Scientist: The target is a bacterial 3-oxoacyl-(acyl-carrier-protein) reductase.

Target sequence: MRARGWGRIVNISSVAARTAGVVGVHYNAAKAGLEGLTRGYAARLASAGITVNAIAPGPIDTDMAEPLRHTEAFKRIPVGRLGAPTEVAQAVLMVLANAFLTGQTIGVNGGVRLD

Starting nanobody, numbered sequentially: QVQLQESGGGSVQAGGSLTLSCAASGYKIRGSADGWFRQAPGKENEGVAAIFSDGNITTYADSVKGRFTISRDNAKDTVYLRMNSLKPEDTAIYYCASLIMDQKEGEFGIYWGQGTQVTVSS

In silico complex, binder last:
């Protein structure tokens, strides 16, 4: 839930919003739609002092990512490793602190997708 | 479902101290980061302090560095903000946030408290 007097909305997207990914087409559609909502709400809420952004993580080191650790697939990530959950958290904190940053999707993906 | 509750706010004279608490309840919590934010009257929202899950990394806004200390007690699922040498400029509504990566689903969640008022009189 967003703090009403706070004026910061952060949506969590995925690199799969703009790539095929591996989860499924409904996930692609949901995350792409969320990025569209981010732009629409950012434009409409800006005059109220509310920012709306999306963070789009790529491959992050979680239990879900365990199979990748035992393959060479992580070498296709340009930075050469999975991201840490704390690295995603750093991006969220930056977006929450910046009143001029709105309507943007920020990729945190180790270079898997270049925008 | 993670729910966050702030406490410890109130009124204090300039130079005084307060400690804010942010207690988490609901689903078992393992935050990637926890943070404090504030909004002063007529001002934009400001990040105050953050603590990351490794427990050794903290960050502070320049305006509070050396005066405020963030800490975390994992046994109590509680994050603290110790505020010393308070100034009238520190008057604001303070909000805690918990940033959590779900290990099973790989999804990231952001959870907020309701806010607690801190008022510093000159």
């Amino acid at each position: 839930m967003r703090a009403r007097g706070w004026g910061r909305i952060v949506n969590i997207s995925s690199v799969a919003a703009r790539t095929a990914g591996v989860v499924g087409v409904h996930y692609n559609a949901a995350k792409a739609g969320l990025e569209g909502l981010t732009r629409g709400y950012a434009a409409r809420l800006a005059s109220a002092g509310i920012t709306v952004n999306a963070i789009a993580p790529g491959p992050i080191d979680t239990d879900m990512a365990e199979p990748l650790r035992h393959t060479e697939a992580f070498k296709r990530i340009p930075v050469g490793r999975l991201g840490a959950p704390t690295e995603v958290a750093q991006a969220v904190l930056m977006v929450l602190a910046n009143a001029f940053l709105t309507g943007q999707t920020i990729g945190v993906n180790g270079g898997v997708r270049l925008d | 479902q993670v729910q966050l509750q702030e406490s410890g706010g109130g009124s204090v004279q300039a130079g005084g101290s307060l400690t804010l608490s942010c207690a988490a309840s609901g689903y078992k919590i393992r935050g990637s980061a926890d943070g404090w934010f504030r909004q002063a009257p007529g001002k934009e929202n400001e990040g105050v302090a953050a603590i990351f899950s490794d427990g050794n990394i903290t960050t502070y806004a320049d305006s509070v560095k050396g005066r405020f200390t963030i800490s975390r007690d994992n046994a109590k699922d509680t994050v603290y903000l110790r505020m010393n040498s308070l100034k009238p400029e520190d008057t604001a509504i303070y909000y805690c946030a918990s940033l959590i990566m779900d290990q099973k689903e790989g999804e990231f969640g952001i959870y907020w408290g309701q806010g607690t008022q801190v008022t510093v009189s000159s």

Colleague: Every structure and every effect on binding here is inferred by computation, not measured.

Scientist: What happens with glutamine in place of Ser32, in the nanobody's CDR1?

Colleague: The design comes out level in the prediction. Serine rests against the target's Pro85 and Thr86, and the longer glutamine reaches no new partner. The parent sequence keeps serine.

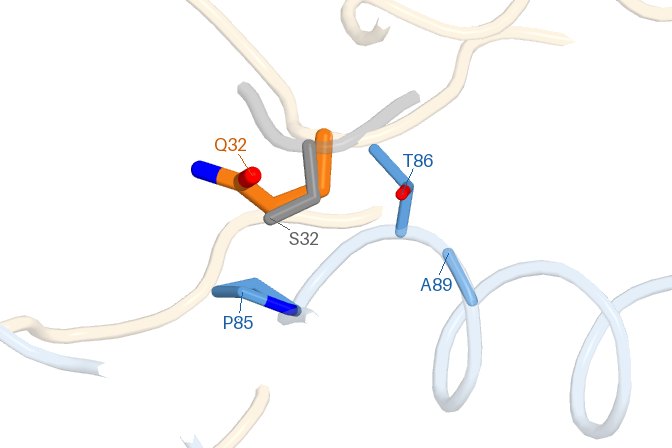
Glutamine in place of Ser32 near target Pro85, Thr86 and Ala89, with the old side chain gray, the new one orange and target residues blue. Here and below, any dashes link polar atoms that lie close in one sampled model; a bond that most other predictions lack is treated as absent in the text.

Scientist: How about valine in place of Phe52 in CDR2, with arginine in place of Gly106 in CDR3?

Colleague: That pair is expected to reduce affinity and is dropped. Phe52 covers the target's Thr86, Gln90 and Leu93, while Gly106 just grazes Thr62 and Met64. The mutant cannot be placed reliably. Losing the ring may matter, but so may adding a bulky charge.

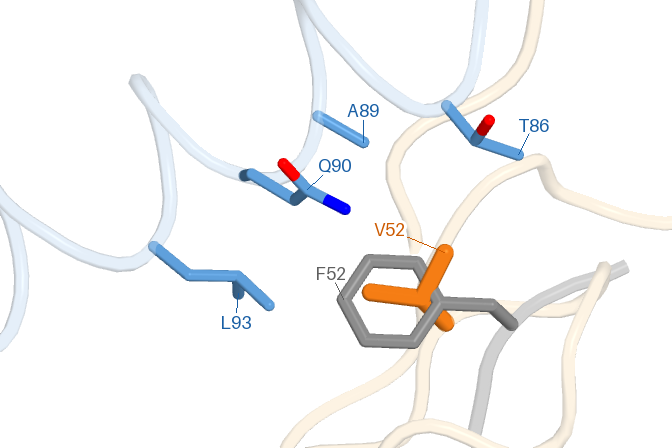
Valine in place of Phe52, with target Thr86, Ala89, Gln90 and Leu93.

Scientist: And arginine in place of Ile57, in CDR2?

Colleague: It comes out ahead in the prediction and joins the parent sequence. Isoleucine has no stable partner, whereas arginine brushes the target's Gln90. A long polar side chain may suit this edge, though such light contact hardly explains the gain.

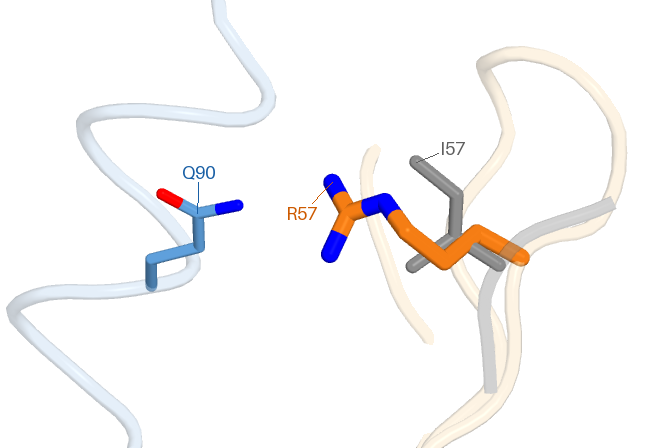
Arginine in place of Ile57, with target Gln90.

Scientist: Take arginine in place of both Ser32 and Met101, valine in place of Asp54, and glutamine in place of Glu107.

Colleague: This design falls far behind in the prediction, with no dependable binding position, and is set aside. In the parent sequence, Met101 of CDR3 lies against the target's Ile60, Thr62, Pro85 and Val88, a largely nonpolar setting that probably disfavors arginine. Asp54 hydrogen-bonds to target Thr86, and Glu107 forms a hydrogen bond with Tyr27 and a salt bridge with Lys31. Both of those acids are removed too, so no single mutation takes the blame.

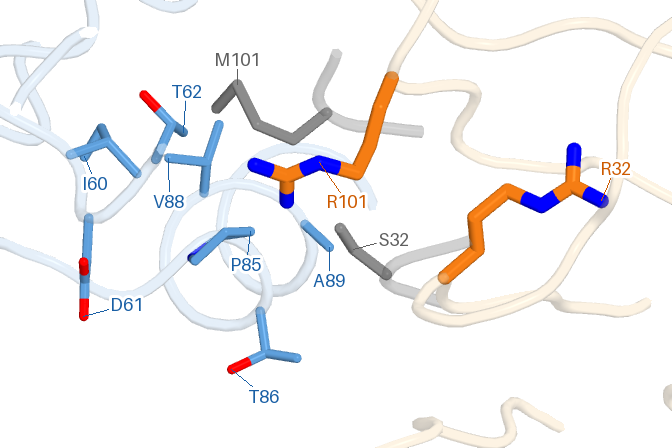
Arginine in place of Met101 and Ser32, laid onto the earlier design's pose, with target Ile60, Thr62, Pro85, Thr86 and Val88.

Scientist: What about tyrosine in place of Phe52, with valine in place of Leu99 in CDR3?

Colleague: Together they are expected to enhance affinity, and both carry forward. Tyrosine holds the target's Gln90 and Leu93 but leaves Thr86, and valine keeps leucine's contacts with Ala89, Val92 and Leu93. The nanobody's Ala33 now meets Leu93, and its Phe108 trades Ala89 for Pro57 and Pro85, although Gln103 loses its backbone-to-backbone hydrogen bonds with target Asp63 and Met64. The smaller valine may let its neighbors settle closer.

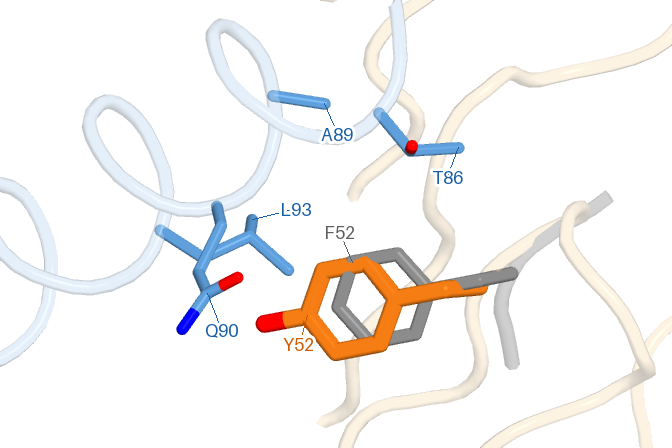
Tyrosine in place of Phe52, with target Thr86, Ala89, Gln90 and Leu93.

Scientist: Does tyrosine in place of Ala33, in CDR1, change anything?

Colleague: It is expected to reduce affinity sharply, so alanine stays. Alanine touches the target's Leu93, but tyrosine meets Ala89 instead. The nanobody's Ser32 loses Pro85 and Thr86, and its Asp54 loses the hydrogen bond to Thr86. The ring probably wedges these loops away from the target helix.

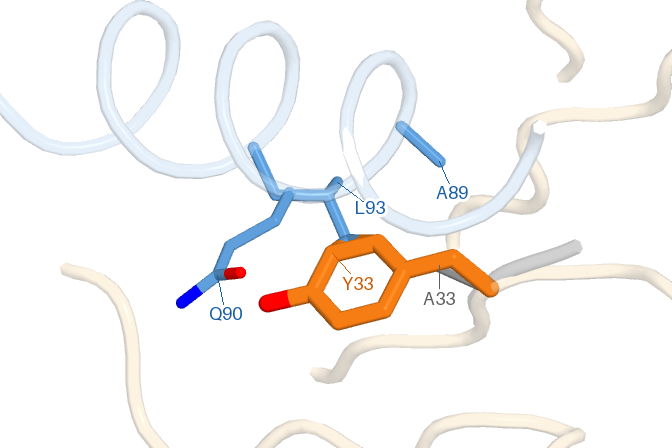
Tyrosine in place of Ala33, with target Ala89, Gln90 and Leu93.

Scientist: Consider arginine in place of both Ser32 and Phe108, tryptophan in place of Asp54, and aspartate in place of Glu107.

Colleague: The prediction puts this far behind, and nothing is kept. The nanobody shifts, Arg32 only skims the target's Thr86, and the other new residues find no lasting partners. Gone are the hydrogen bond from Asp54 to Thr86, the links from Glu107 to Tyr27 and Lys31, and the fit of Phe108 among Ile12, Pro57, Ile60, Pro85 and Val88. That hydrophobic pocket is presumably a poor home for a charge, though the mutations cannot be separated.

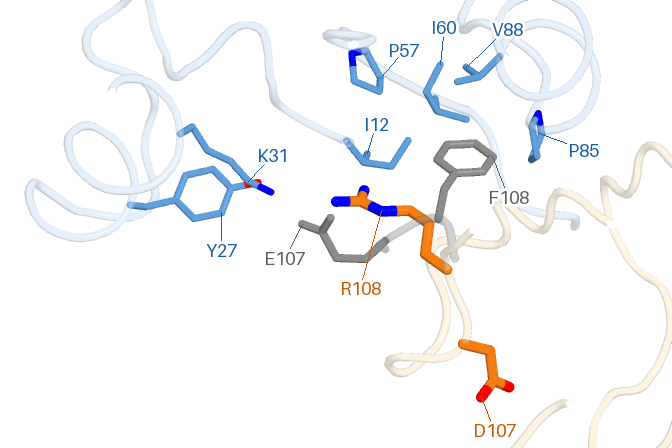
Arginine in place of Phe108 and aspartate in place of Glu107, with target Ile12, Tyr27, Lys31, Pro57, Ile60, Pro85 and Val88.

Scientist: And tyrosine in place of Ser32, with arginine in place of Ala33?

Colleague: A large drop in affinity is expected, and the parent sequence stands. The original small residues sit against the target's Pro85, Thr86 and Leu93, while the mutant has no trustworthy placement. Crowding is plausible, particularly as tyrosine alone at position 33 also fares badly.

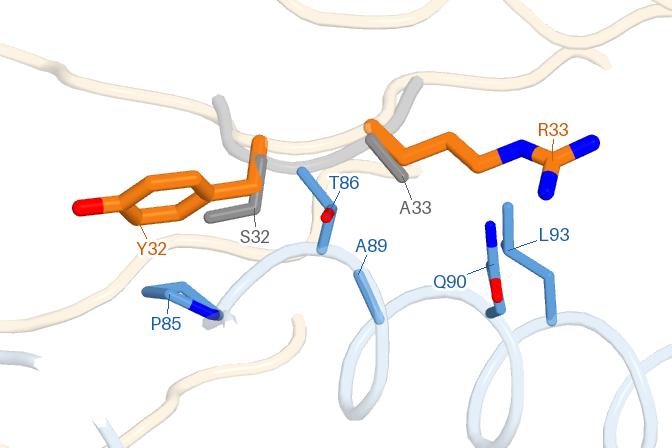
Tyrosine in place of Ser32 and arginine in place of Ala33, with target Pro85, Thr86, Ala89, Gln90 and Leu93.

Scientist: What of arginine in place of Tyr52, alanine in place of Arg57, glutamate in place of Gly106, and serine in place of Phe108?

Colleague: That design lands far behind in the prediction and is discarded. The nanobody moves, and Arg52 keeps the target's Gln90 but loses Leu93. The other new residues make no consistent contact, so Ser108 leaves the phenylalanine's pocket behind. Giving up both aromatic rings is a likely cost, though neither loss is isolated here.

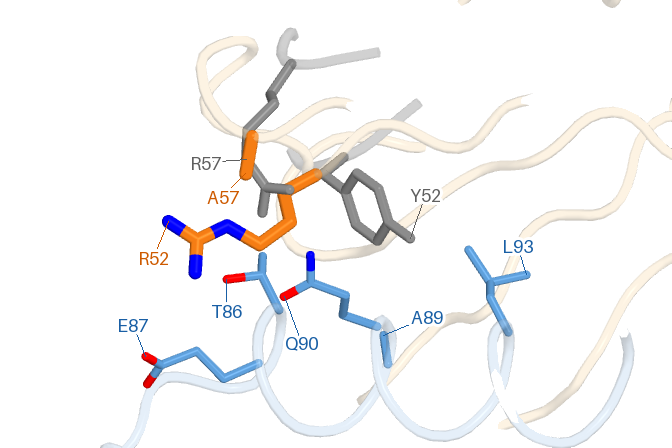
Arginine in place of Tyr52 and alanine in place of Arg57, with target Thr86, Gln90 and Leu93.

Scientist: What does threonine in place of Tyr52 do on its own?

Colleague: It is expected to reduce affinity, so tyrosine remains. Threonine still meets the target's Gln90 but no longer Leu93. The nanobody's Ser32 also loses its contacts, and Asp54 its hydrogen bond. This suggests that a broad ring both covers the leucine and steadies the neighboring loops.

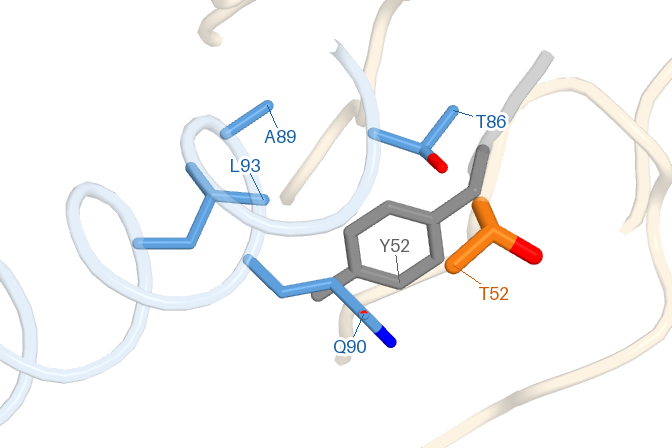
Threonine in place of Tyr52, with target Thr86, Ala89, Gln90 and Leu93.

Scientist: Suppose we have threonine in place of Arg57, tyrosine in place of both Val99 and Gln103, and tryptophan in place of Glu105.

Colleague: It comes out far behind in the prediction and goes no further. Val99 sits against the target's Ala89, Val92 and Leu93, where tyrosine may not fit. Gln103 hydrogen-bonds to the backbone of target Asp63, while Arg57 and Glu105 make only glancing contacts. The mutant's position is too uncertain to single out a cause.

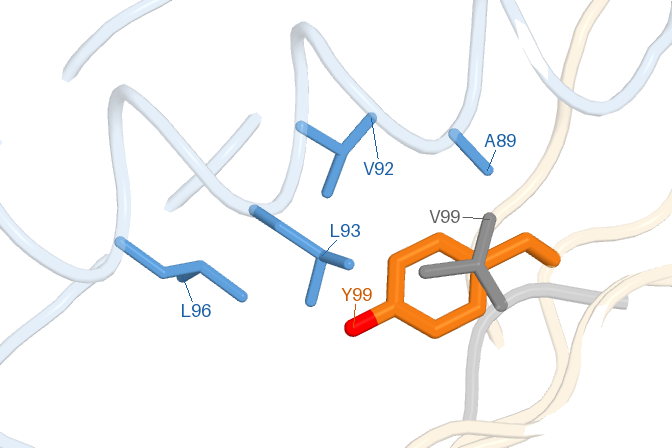
Tyrosine in place of Val99, with target Ala89, Val92, Leu93 and Leu96.

Scientist: How does CDR1 take asparagine in place of Gly31 and leucine in place of Ser32?

Colleague: The pair comes out ahead in the prediction and enters the parent sequence. Leucine keeps the target's Pro85 and Thr86 and adds Ala89, while position 31 stays out of contact. The nanobody's Ala33 loses Leu93, and its framework Glu44 loses a salt bridge with Arg8. Extra nonpolar coverage could explain the gain, but asparagine might also contribute by shaping the loop.

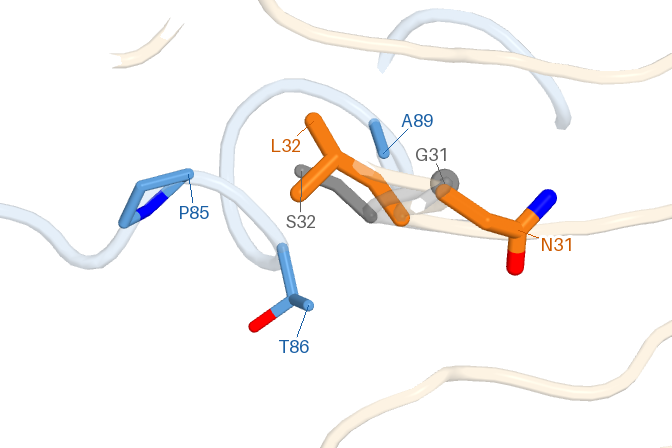
Leucine in place of Ser32 and asparagine in place of Gly31, with target Pro85, Thr86 and Ala89.

Scientist: And aspartate in place of Gln103, in CDR3?

Colleague: Expected affinity is essentially unchanged, and the mutation is not adopted. Glutamine by now only brushes the target's Asp63, and aspartate is similarly loose against Thr62, Asp63 and Met64.

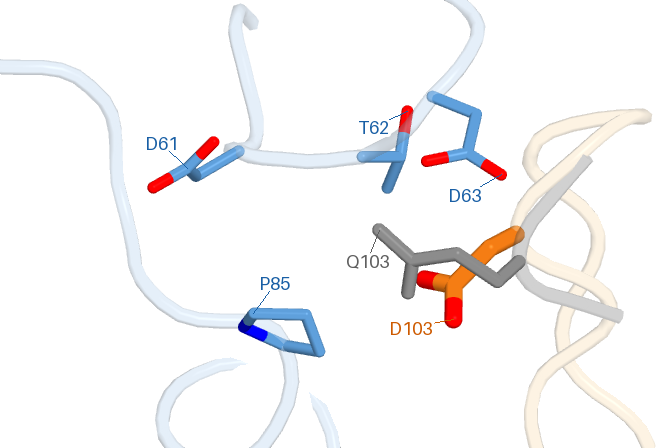
Aspartate in place of Gln103, with target Asp61, Thr62, Asp63 and Pro85.

Scientist: What if aspartate in place of Gln103 comes with alanine in place of Ile100, and valine in place of both Met101 and Ile110?

Colleague: That combination is expected to enhance affinity and becomes the parent sequence. Asp103 forms a backbone-to-backbone hydrogen bond with the target's Asp63, despite their like charges. Position 100 stays clear of the target, Val101 touches Thr62 and Pro85 more lightly than methionine, and Val110 keeps Ile12 and Val92 but loses Val10. The nanobody's Phe108 gains contact with Ile60. Since aspartate alone makes no difference, the smaller side chains may help CDR3 settle.

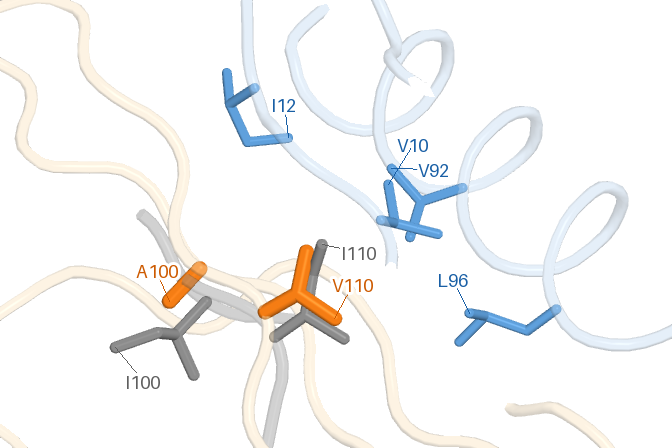
Valine in place of Ile110 and alanine in place of Ile100, with target Val10, Ile12, Val92 and Leu96.

Scientist: How about arginine in place of Asp54, with leucine in place of Phe108?

Colleague: This falls far behind in the prediction, and neither is kept. Arginine lies against the target's Ala84 and Thr86 without aspartate's hydrogen bond. Leucine retains Ile12 and Val88 but misses Pro57, Ile60 and Pro85, and the nanobody's Asp103 loses its backbone bond. Being hydrophobic may not be enough to fill this pocket, though the change at position 54 could share the blame.

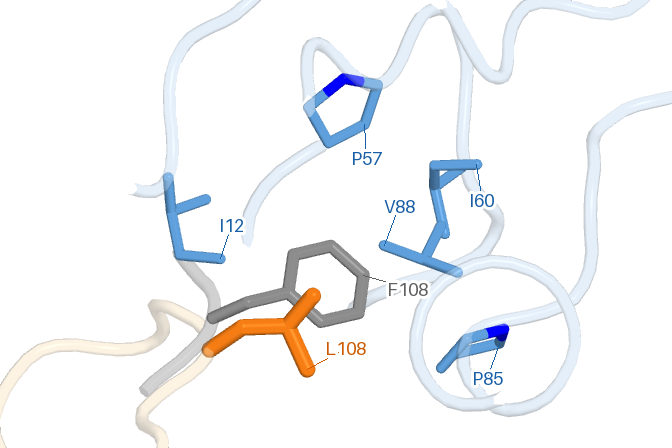
Leucine in place of Phe108, with target Ile12, Pro57, Ile60, Pro85 and Val88.

Scientist: And valine in place of Leu32, with leucine in place of Ala50 in CDR2?

Colleague: The prediction is a tie, so the parent sequence stays. Valine preserves the contacts with the target's Pro85, Thr86 and Ala89. Leu50 meets Leu93 more fully than alanine does, and the nanobody's Tyr52 reaches Thr86, yet the added contact brings no net benefit.

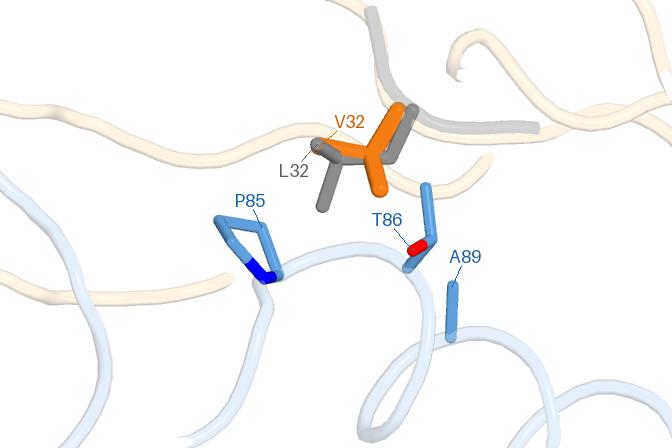
Valine in place of Leu32, with target Pro85, Thr86 and Ala89.

Scientist: What follows from glutamine in place of Val101?

Colleague: Affinity is expected to drop, and valine is retained. Both residues only graze the target's Thr62 and Pro85, but with glutamine the nanobody's Asp103 loses its backbone bond to Asp63. The cost may therefore lie in the shape of the loop.

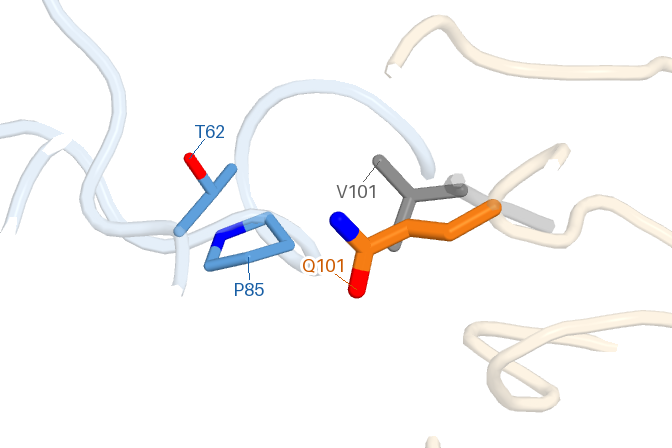
Glutamine in place of Val101, with target Thr62 and Pro85.

Scientist: What about leucine in place of Ile29 in CDR1, and phenylalanine in place of Tyr52?

Colleague: They come out even with the parent sequence in the prediction and are not taken up. Position 29 remains off the interface, and phenylalanine covers the target's Gln90 and Leu93 as tyrosine does. The framework's Trp112 gains a hydrogen bond to the backbone of target Arg8. At position 52, the ring seems to matter more than the hydroxyl.

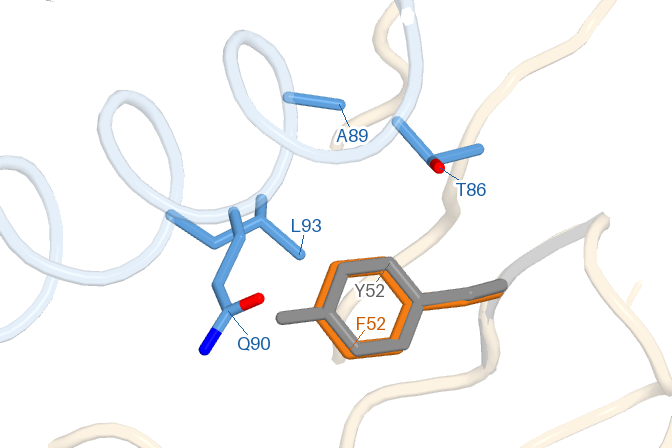
Phenylalanine in place of Tyr52, with target Thr86, Ala89, Gln90 and Leu93.

Scientist: And threonine in place of Ser53, in CDR2?

Colleague: No real change in affinity is expected, so serine stays. Either residue just skims the target's Thr86, and the extra methyl group finds no new partner.

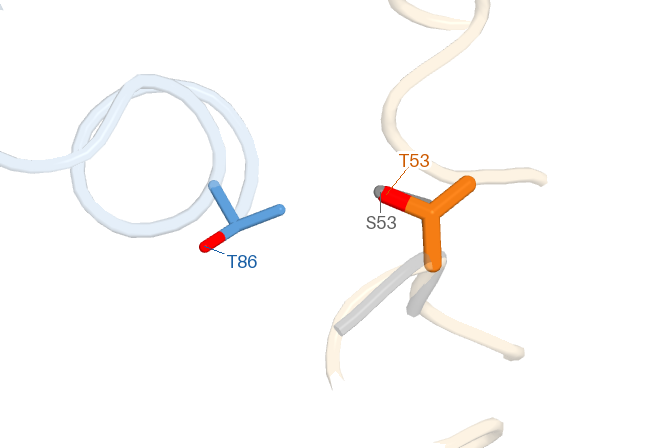
Threonine in place of Ser53, with target Thr86.

Scientist: Which design is best overall?

Colleague: The one carrying Asn31, Leu32, Tyr52, Arg57, Val99, Ala100, Val101, Asp103 and Val110. It comes out far ahead of the start in the prediction, with a confidently modelled interface.

Its sequence: QVQLQESGGGSVQAGGSLTLSCAASGYKIRNLADGWFRQAPGKENEGVAAIYSDGNRTTYADSVKGRFTISRDNAKDTVYLRMNSLKPEDTAIYYCASVAVDDKEGEFGVYWGQGTQVTVSS

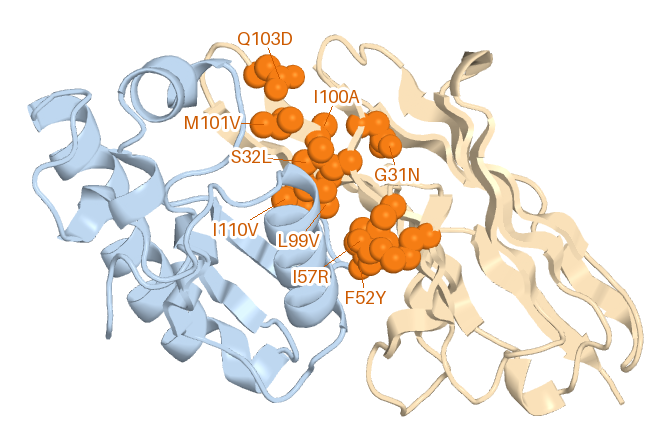
The final complex, with the target pale blue, the nanobody pale orange and side chains that differ from the start as orange spheres.

Scientist: So what does this target want from a binder?

Colleague: The predictions favor nonpolar coverage of the target helix around Ala89 and Leu93 and the pocket beside it. On the nanobody, that means phenylalanine at 108 in the pocket, an aromatic ring at 52 over Gln90 and Leu93, leucine or valine at 32, and compact hydrophobic residues at 99, 101 and 110. The framework's Phe37 and Trp112 extend the coverage to target Leu96 and Trp6.

Around that core, the favored designs keep Asp54 bonded to target Thr86, Glu107 paired with Tyr27 and Lys31, arginine at 57 near Gln90, and the backbone at 103 against Asp63. The predictions argue against bulk at 33, small residues at 52 and glutamine at 101. Designs that replace Phe108 or Asp54, or put arginine at 32 or 101, also fall far behind, though always with other mutations present.